Client: My target is the nucleoid-associated protein KJN90_12745 from Gammaproteobacteria, possibly just one domain of it. What is the site like?

Target sequence: MKQARDMQEQMKKAQEEALSNVVEGESGAGMVKITMNGRHDVKQVELAAGLLQEDKEVVEDLIAAAVNDAVRKIEDSNKEALSGMASGFKLPEGFKFPF

Starting minibinder: SLRHLSKRERERIAREERAEEEAVRVALEIIEELERRGGEGDEEAQALRRLVEYAANLAVAPSGIPPEDLLDFLRDLRRWVDAQ

Co-folded model of the target and the binder:
Amino acid sequence: MKQARDMQEQMKKAQEEALSNVVEGESGAGMVKITMNGRHDVKQVELAAGLLQEDKEVVEDLIAAAVNDAVRKIEDSNKEALSGMASGFKLPEGFKFPF
Amino acid sequence: SLRHLSKRERERIAREERAEEEAVRVALEIIEELERRGGEGDEEAQALRRLVEYAANLAVAPSGIPPEDLLDFLRDLRRWVDAQ
């Protein structure tokens, strides 16, 4: 009982740390920059000064691309963290990571 | 309510929830085994505990890694722990 409750508390702390991780997604060589955390909250959107004079479809495509880039960076950060934690152990040859 | 989702979406959600629950269960089993071996003061055992906790958290959060894959990772890790 105490052991299960302690694990739940530690998992909550680790989850809060992972969800606070912040990345910057970008598209169009930096014309769109999106700041996103591990909860996928968008914290900031930055558009280059001239972008709003482009065709609507160009702006929409670049925003979608920047969001997808941010999501990929969050996913890569999660995989890197898992791999980094596991690298300290002598795992058997052929042990497969879930990525 | 799930009634506004397609049948396929409801089935996917149910599979993910089952994998998430099982991942937590396997993680607890690993930690109970480590505790049974008396590893509280052992830095390697504590690092392994943190790894297990982190993998379980990735399974229950939108981490970009399917919960079933993290469950398989935890099951493989359980087998490795058992062989130690």

Consultant: It spans helical stretches rich in methionine and alanine, plus a tail rich in phenylalanine and proline. The 84-residue binder meets it with three helices and a loop. All the structures and binding effects we discuss are computed, and none is measured. Each trial is compared with the baseline, the best design so far.

Client: What does L28I do, in the binder's first helix?

Consultant: It is predicted to be harmless, with no real gain, so the baseline stays. Leucine lies against target M7, whereas isoleucine lies against target Q8. The two side chains are equally large and nonpolar, which may be why the shift matters little.

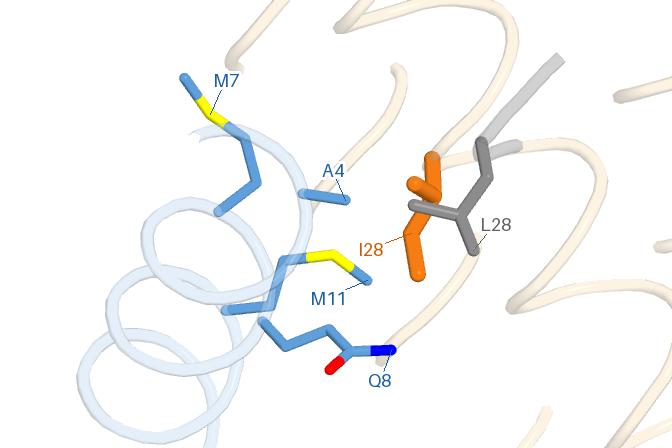
Binder substitution L28I, with the old side chain in gray, the new one in orange, and target A4, M7, Q8 and M11 in blue. Here and below, any dashes link polar atoms that lie close in one sampled model; a bond that most other predictions lack is treated as absent in the text.

Client: And E53S and Y54W in the second helix, with F73L in the third?

Consultant: That set is predicted to be very harmful. In the baseline, binder E53 touches target M11, Y54 rests on target A81, L82 and M85, and F73 nestles among target L82, F95, F97 and P98. The variant cannot be placed reliably. Tryptophan may crowd its site while leucine underfills another, but no substitution can be singled out.

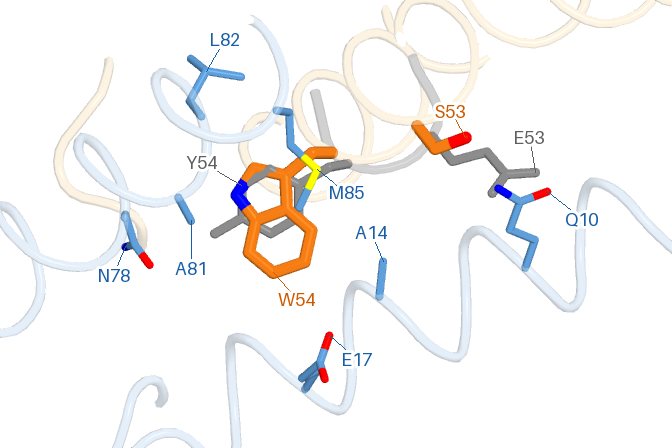
Binder Y54W and E53S, with target Q10, A14, A81, L82 and M85.

Client: How about E32R, E44D and, in the loop, S63R?

Consultant: Together they are predicted to be strongly harmful. Originally, binder E32 grazes target Q3, E44 leans on target F89, and the S63 backbone hydrogen-bonds to target N78. No dependable arrangement emerges afterward. A bulky arginine might disturb the loop, though the charge reversal or the shorter acid could also contribute.

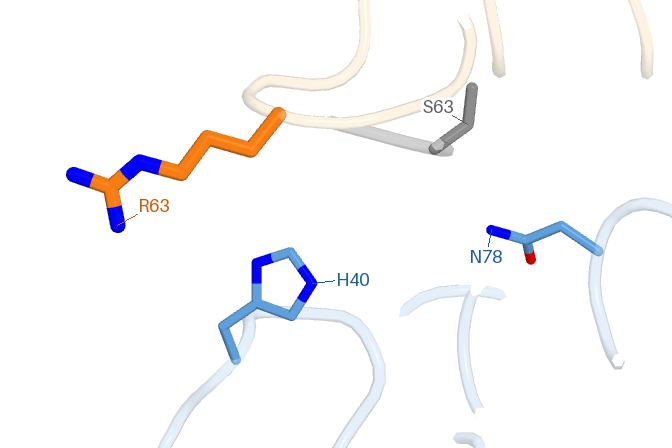
Binder S63R laid onto the earlier design's pose, beside target H40 and N78.

Client: What comes of L51R, E53D and L77P?

Consultant: This trial is also predicted to be very harmful. Binder L51 normally covers target M85, A86 and F89, E53 meets target M11, and L77 meets target F95. The variant's contacts are uncertain. Putting a charge on a greasy patch and a proline inside the third helix are both plausible causes.

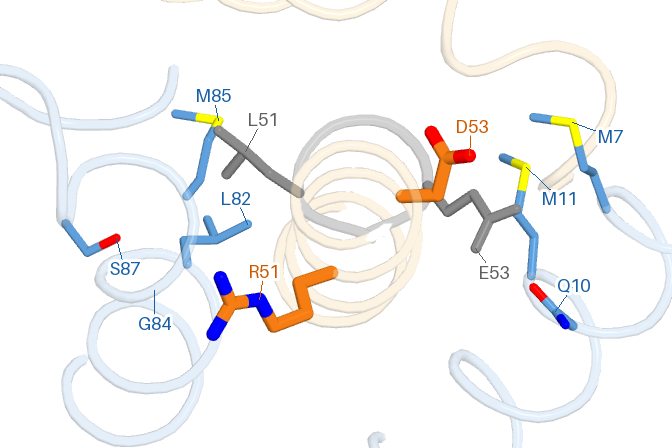
Binder L51R and E53D, with target M7, Q10, M11, L82 and M85.

Client: What about E35D, R49K and Y54F?

Consultant: The combination is predicted to be helpful and becomes the baseline. Binder position 35 gives up its contact with target Q3, and position 49 its hydrogen bond to target Q10. Binder F54 keeps tyrosine's place on target A81, L82 and M85. Shedding the hydroxyl may suit that nonpolar patch, but the credit belongs to the set.

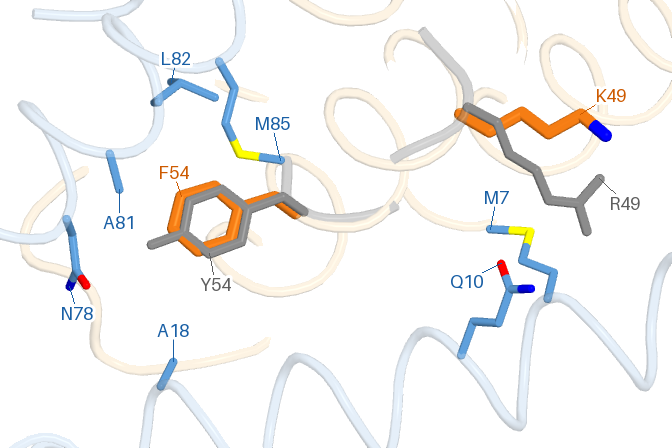
Binder Y54F and R49K, with target Q10, A81, L82 and M85.

Client: From there, how do L28I, F54M and A61S fare?

Consultant: They are predicted to be harmful. Binder I28 touches target A4 as well as M7, M54 keeps the ring's partners, and S61 turns a faint contact with target Q15 into a hydrogen bond. Elsewhere, binder E53 gains target M7 and binder A56 gains target M11. However, binder L51 and F73 lose target L82, and W80 loses target F89. Those hydrophobic losses may outweigh the gains.

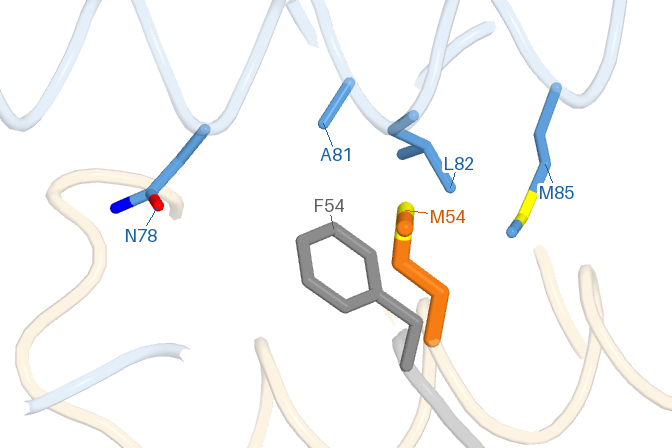
Binder F54M among target N78, A81, L82 and M85.

Client: And L51T alone, in the second helix?

Consultant: Predicted to be harmless, it comes out about level and is not kept. Leucine contacts target L82, M85, A86 and F89. Threonine still rests on the latter two and hydrogen-bonds to the backbone of target M85, while binder A47 gains target G88. The new interactions may offset the smaller nonpolar surface.

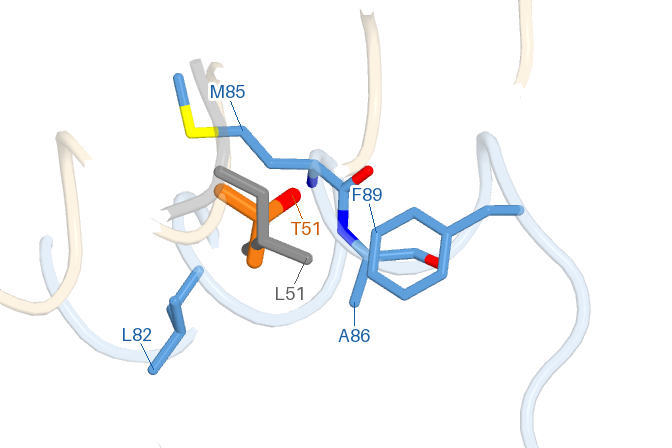
Binder L51T, with target L82, M85, A86 and F89.

Client: What does L77Q do in the third helix?

Consultant: It is predicted to be severely harmful. Leucine sits against target F95, and with glutamine the binder has no trustworthy placement. A polar amide probably suits that aromatic neighbor poorly, and it might also unsettle the binder's own fold.

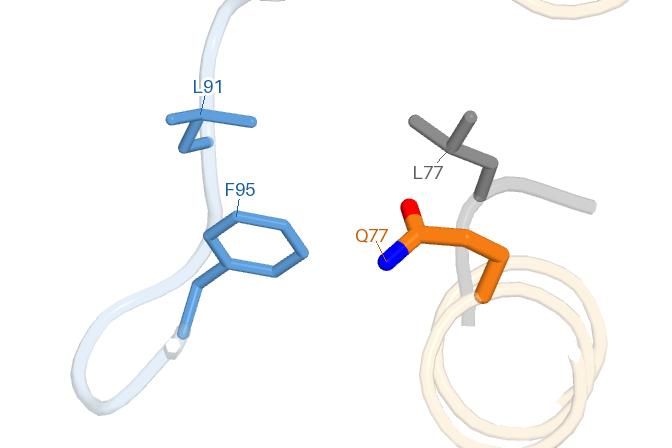
Binder L77Q near target L91 and F95.

Client: And A27N, in the first helix?

Consultant: That substitution is predicted to be very harmful. Binder A27 has no consistent contact with the target, and the variant's position is unresolved, so contacts do not explain this. Asparagine is larger and less suited to helices, so the fold may suffer.

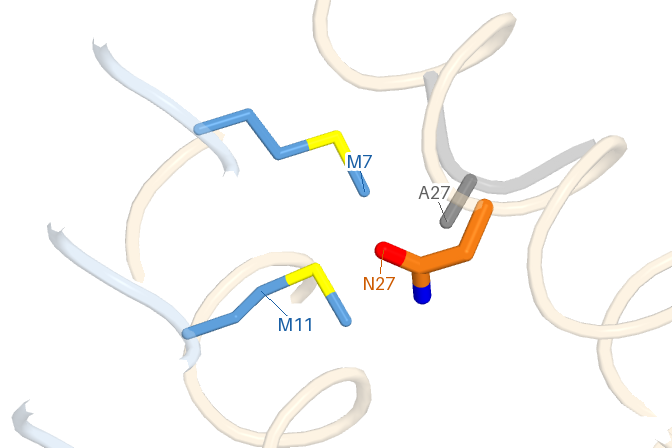
Binder A27N laid onto the earlier design's pose, with target M7 and M11.

Client: How does A47R fare, in the second helix?

Consultant: Arginine is predicted to be helpful here, and it joins the baseline. Like alanine, it touches target F89, while binder L51 loses target L82. A long, positively charged side chain can lie favorably along an aromatic ring, but the contacts alone do not account for the gain.

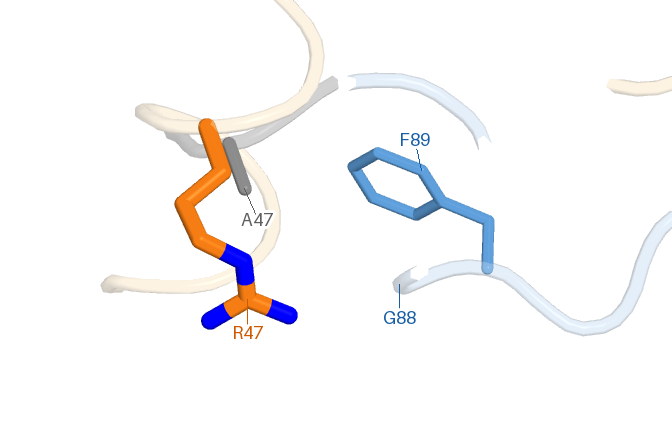
Binder A47R beside target G88 and F89.

Client: What about A61Q in the loop?

Consultant: It is predicted to be harmless but no improvement, so alanine stays. Alanine just brushes target L19, and glutamine only skims target A18 and L19. The extra length seems to find little to hold.

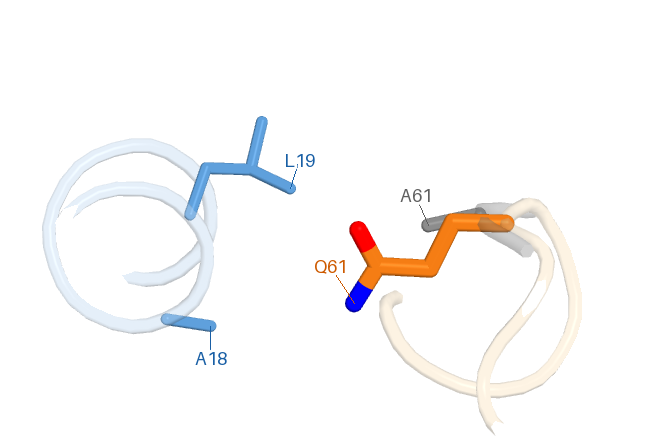
Binder A61Q near target A18 and L19.

Client: And L58Y, P62Q and I65L, in and beside that loop?

Consultant: As a group, they are predicted to be highly harmful. In the baseline, binder L58 fits against target N78 and L82, P62 against target H40, and I65 against target K79 and P98. The variant yields no convincing complex. Tyrosine's bulk or the loss of proline's rigidity could be responsible, but the trial does not separate the substitutions.

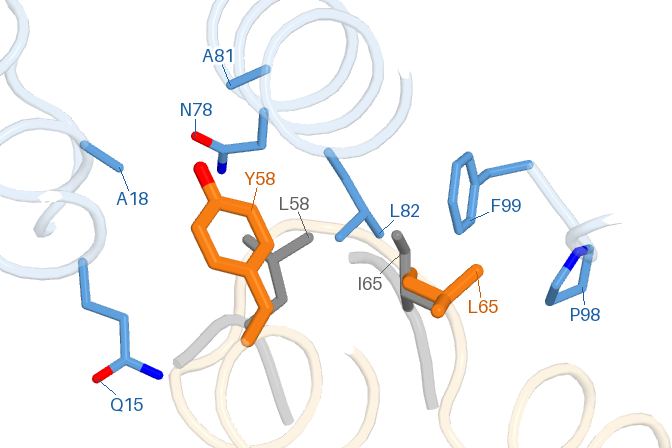
Binder L58Y and I65L, with target N78, L82, P98 and F99.

Client: What happens with L70F, in the third helix?

Consultant: On its own, it is predicted to be very harmful. Leucine presses against target P98, and where phenylalanine would sit is unclear. Both are hydrophobic, so size or shape is the likelier problem.

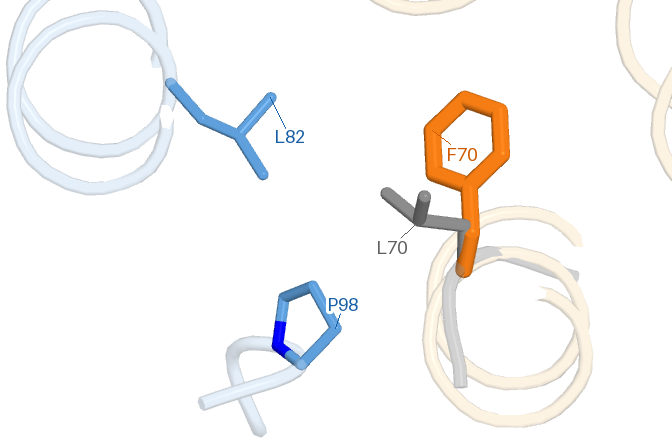
Binder L70F laid onto the earlier design's pose, with target L82 and P98.

Client: And D69F, next door?

Consultant: This one is predicted to be harmful, though less so. Aspartate and phenylalanine both contact target P98, so the contacts offer no clear reason. The ring finds no new partner and may be left largely exposed to water.

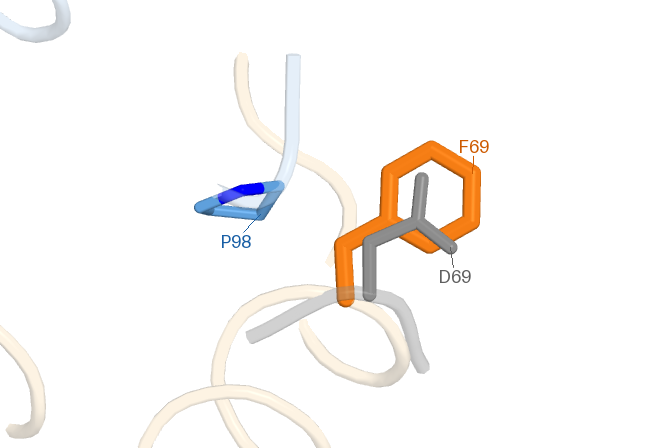
Binder D69F beside target P98.

Client: What does N57V do in the second helix?

Consultant: It is predicted to be helpful and is carried forward. In the baseline, asparagine rests on target Q15. Valine keeps that contact and adds target A14, A18 and L19, while binder E53 also gains target A14. A compact nonpolar side chain appears to match this mostly nonpolar helix face better than an amide does.

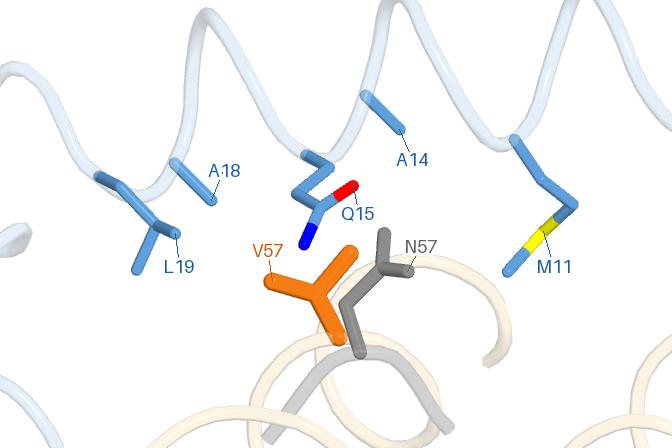
Binder N57V, with target A14, Q15, A18 and L19.

Client: How about L28I with D69A and D76G?

Consultant: The trio is predicted to be helpful, making it the new baseline. Binder I28 keeps target M7 but loses M11, A69 stays on target P98, and G76 only grazes target F95, which aspartate lay against. L28I alone makes little difference on the starting design, so removing acids near the target's hydrophobic tail may be what helps. Neither removal is tested alone.

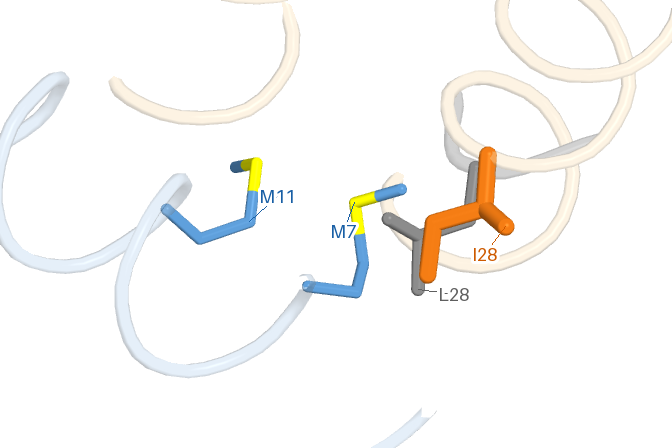
Binder L28I beside target M7 and M11.

Client: Which design is best overall?

Consultant: That one, carrying L28I, E35D, A47R, R49K, Y54F, N57V, D69A and D76G. It is predicted to be far better than the start, with a confidently modelled interface.

Final sequence: SLRHLSKRERERIAREERAEEEAVRVAIEIIEELDRRGGEGDEEAQRLKRLVEFAAVLAVAPSGIPPEALLDFLRGLRRWVDAQ

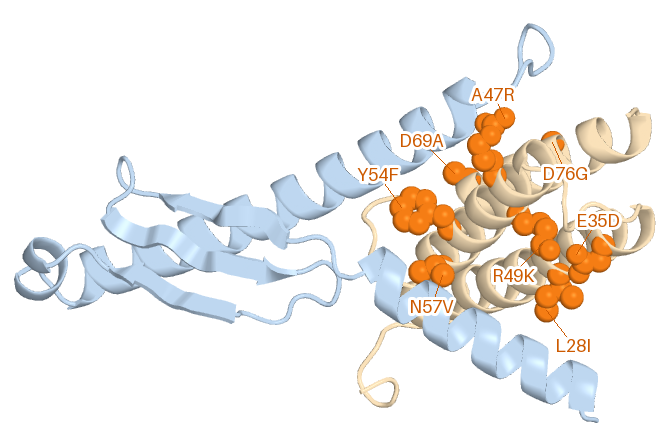
The whole final complex, with the target in pale blue, the binder in pale orange, and side chains that differ from the start as orange spheres.

Client: So what does this target want from a binder?

Consultant: The predictions favor well-fitted nonpolar side chains along the second and third helices. Binder F54 offers a ring to target A18, A81, L82 and M85, compact V57 sits on target A14, Q15, A18 and L19, and L58 meets target N78 and L82. Along the tail, binder L70, F73 and L77 cover the patch formed by target F95, F97 and P98. Target F89 is surrounded by binder E44, R47, L48, L51 and W80, with arginine favored over alanine at 47 and threonine tolerated at 51.

Hydrogen bonds supplement this packing in the model: binder E53 to target Q10, the binder S63 backbone to target N78, and binder W80 to the backbone of target K90. Small, uncharged residues at binder positions 69 and 76 are favored, though only as part of a set.

The predictions argue against phenylalanine at binder positions 69 and 70, glutamine at 77 and asparagine at 27. They also suggest caution with proline inside a helix, a charge at 51, or a heavily altered loop, although those changes appear only in combinations.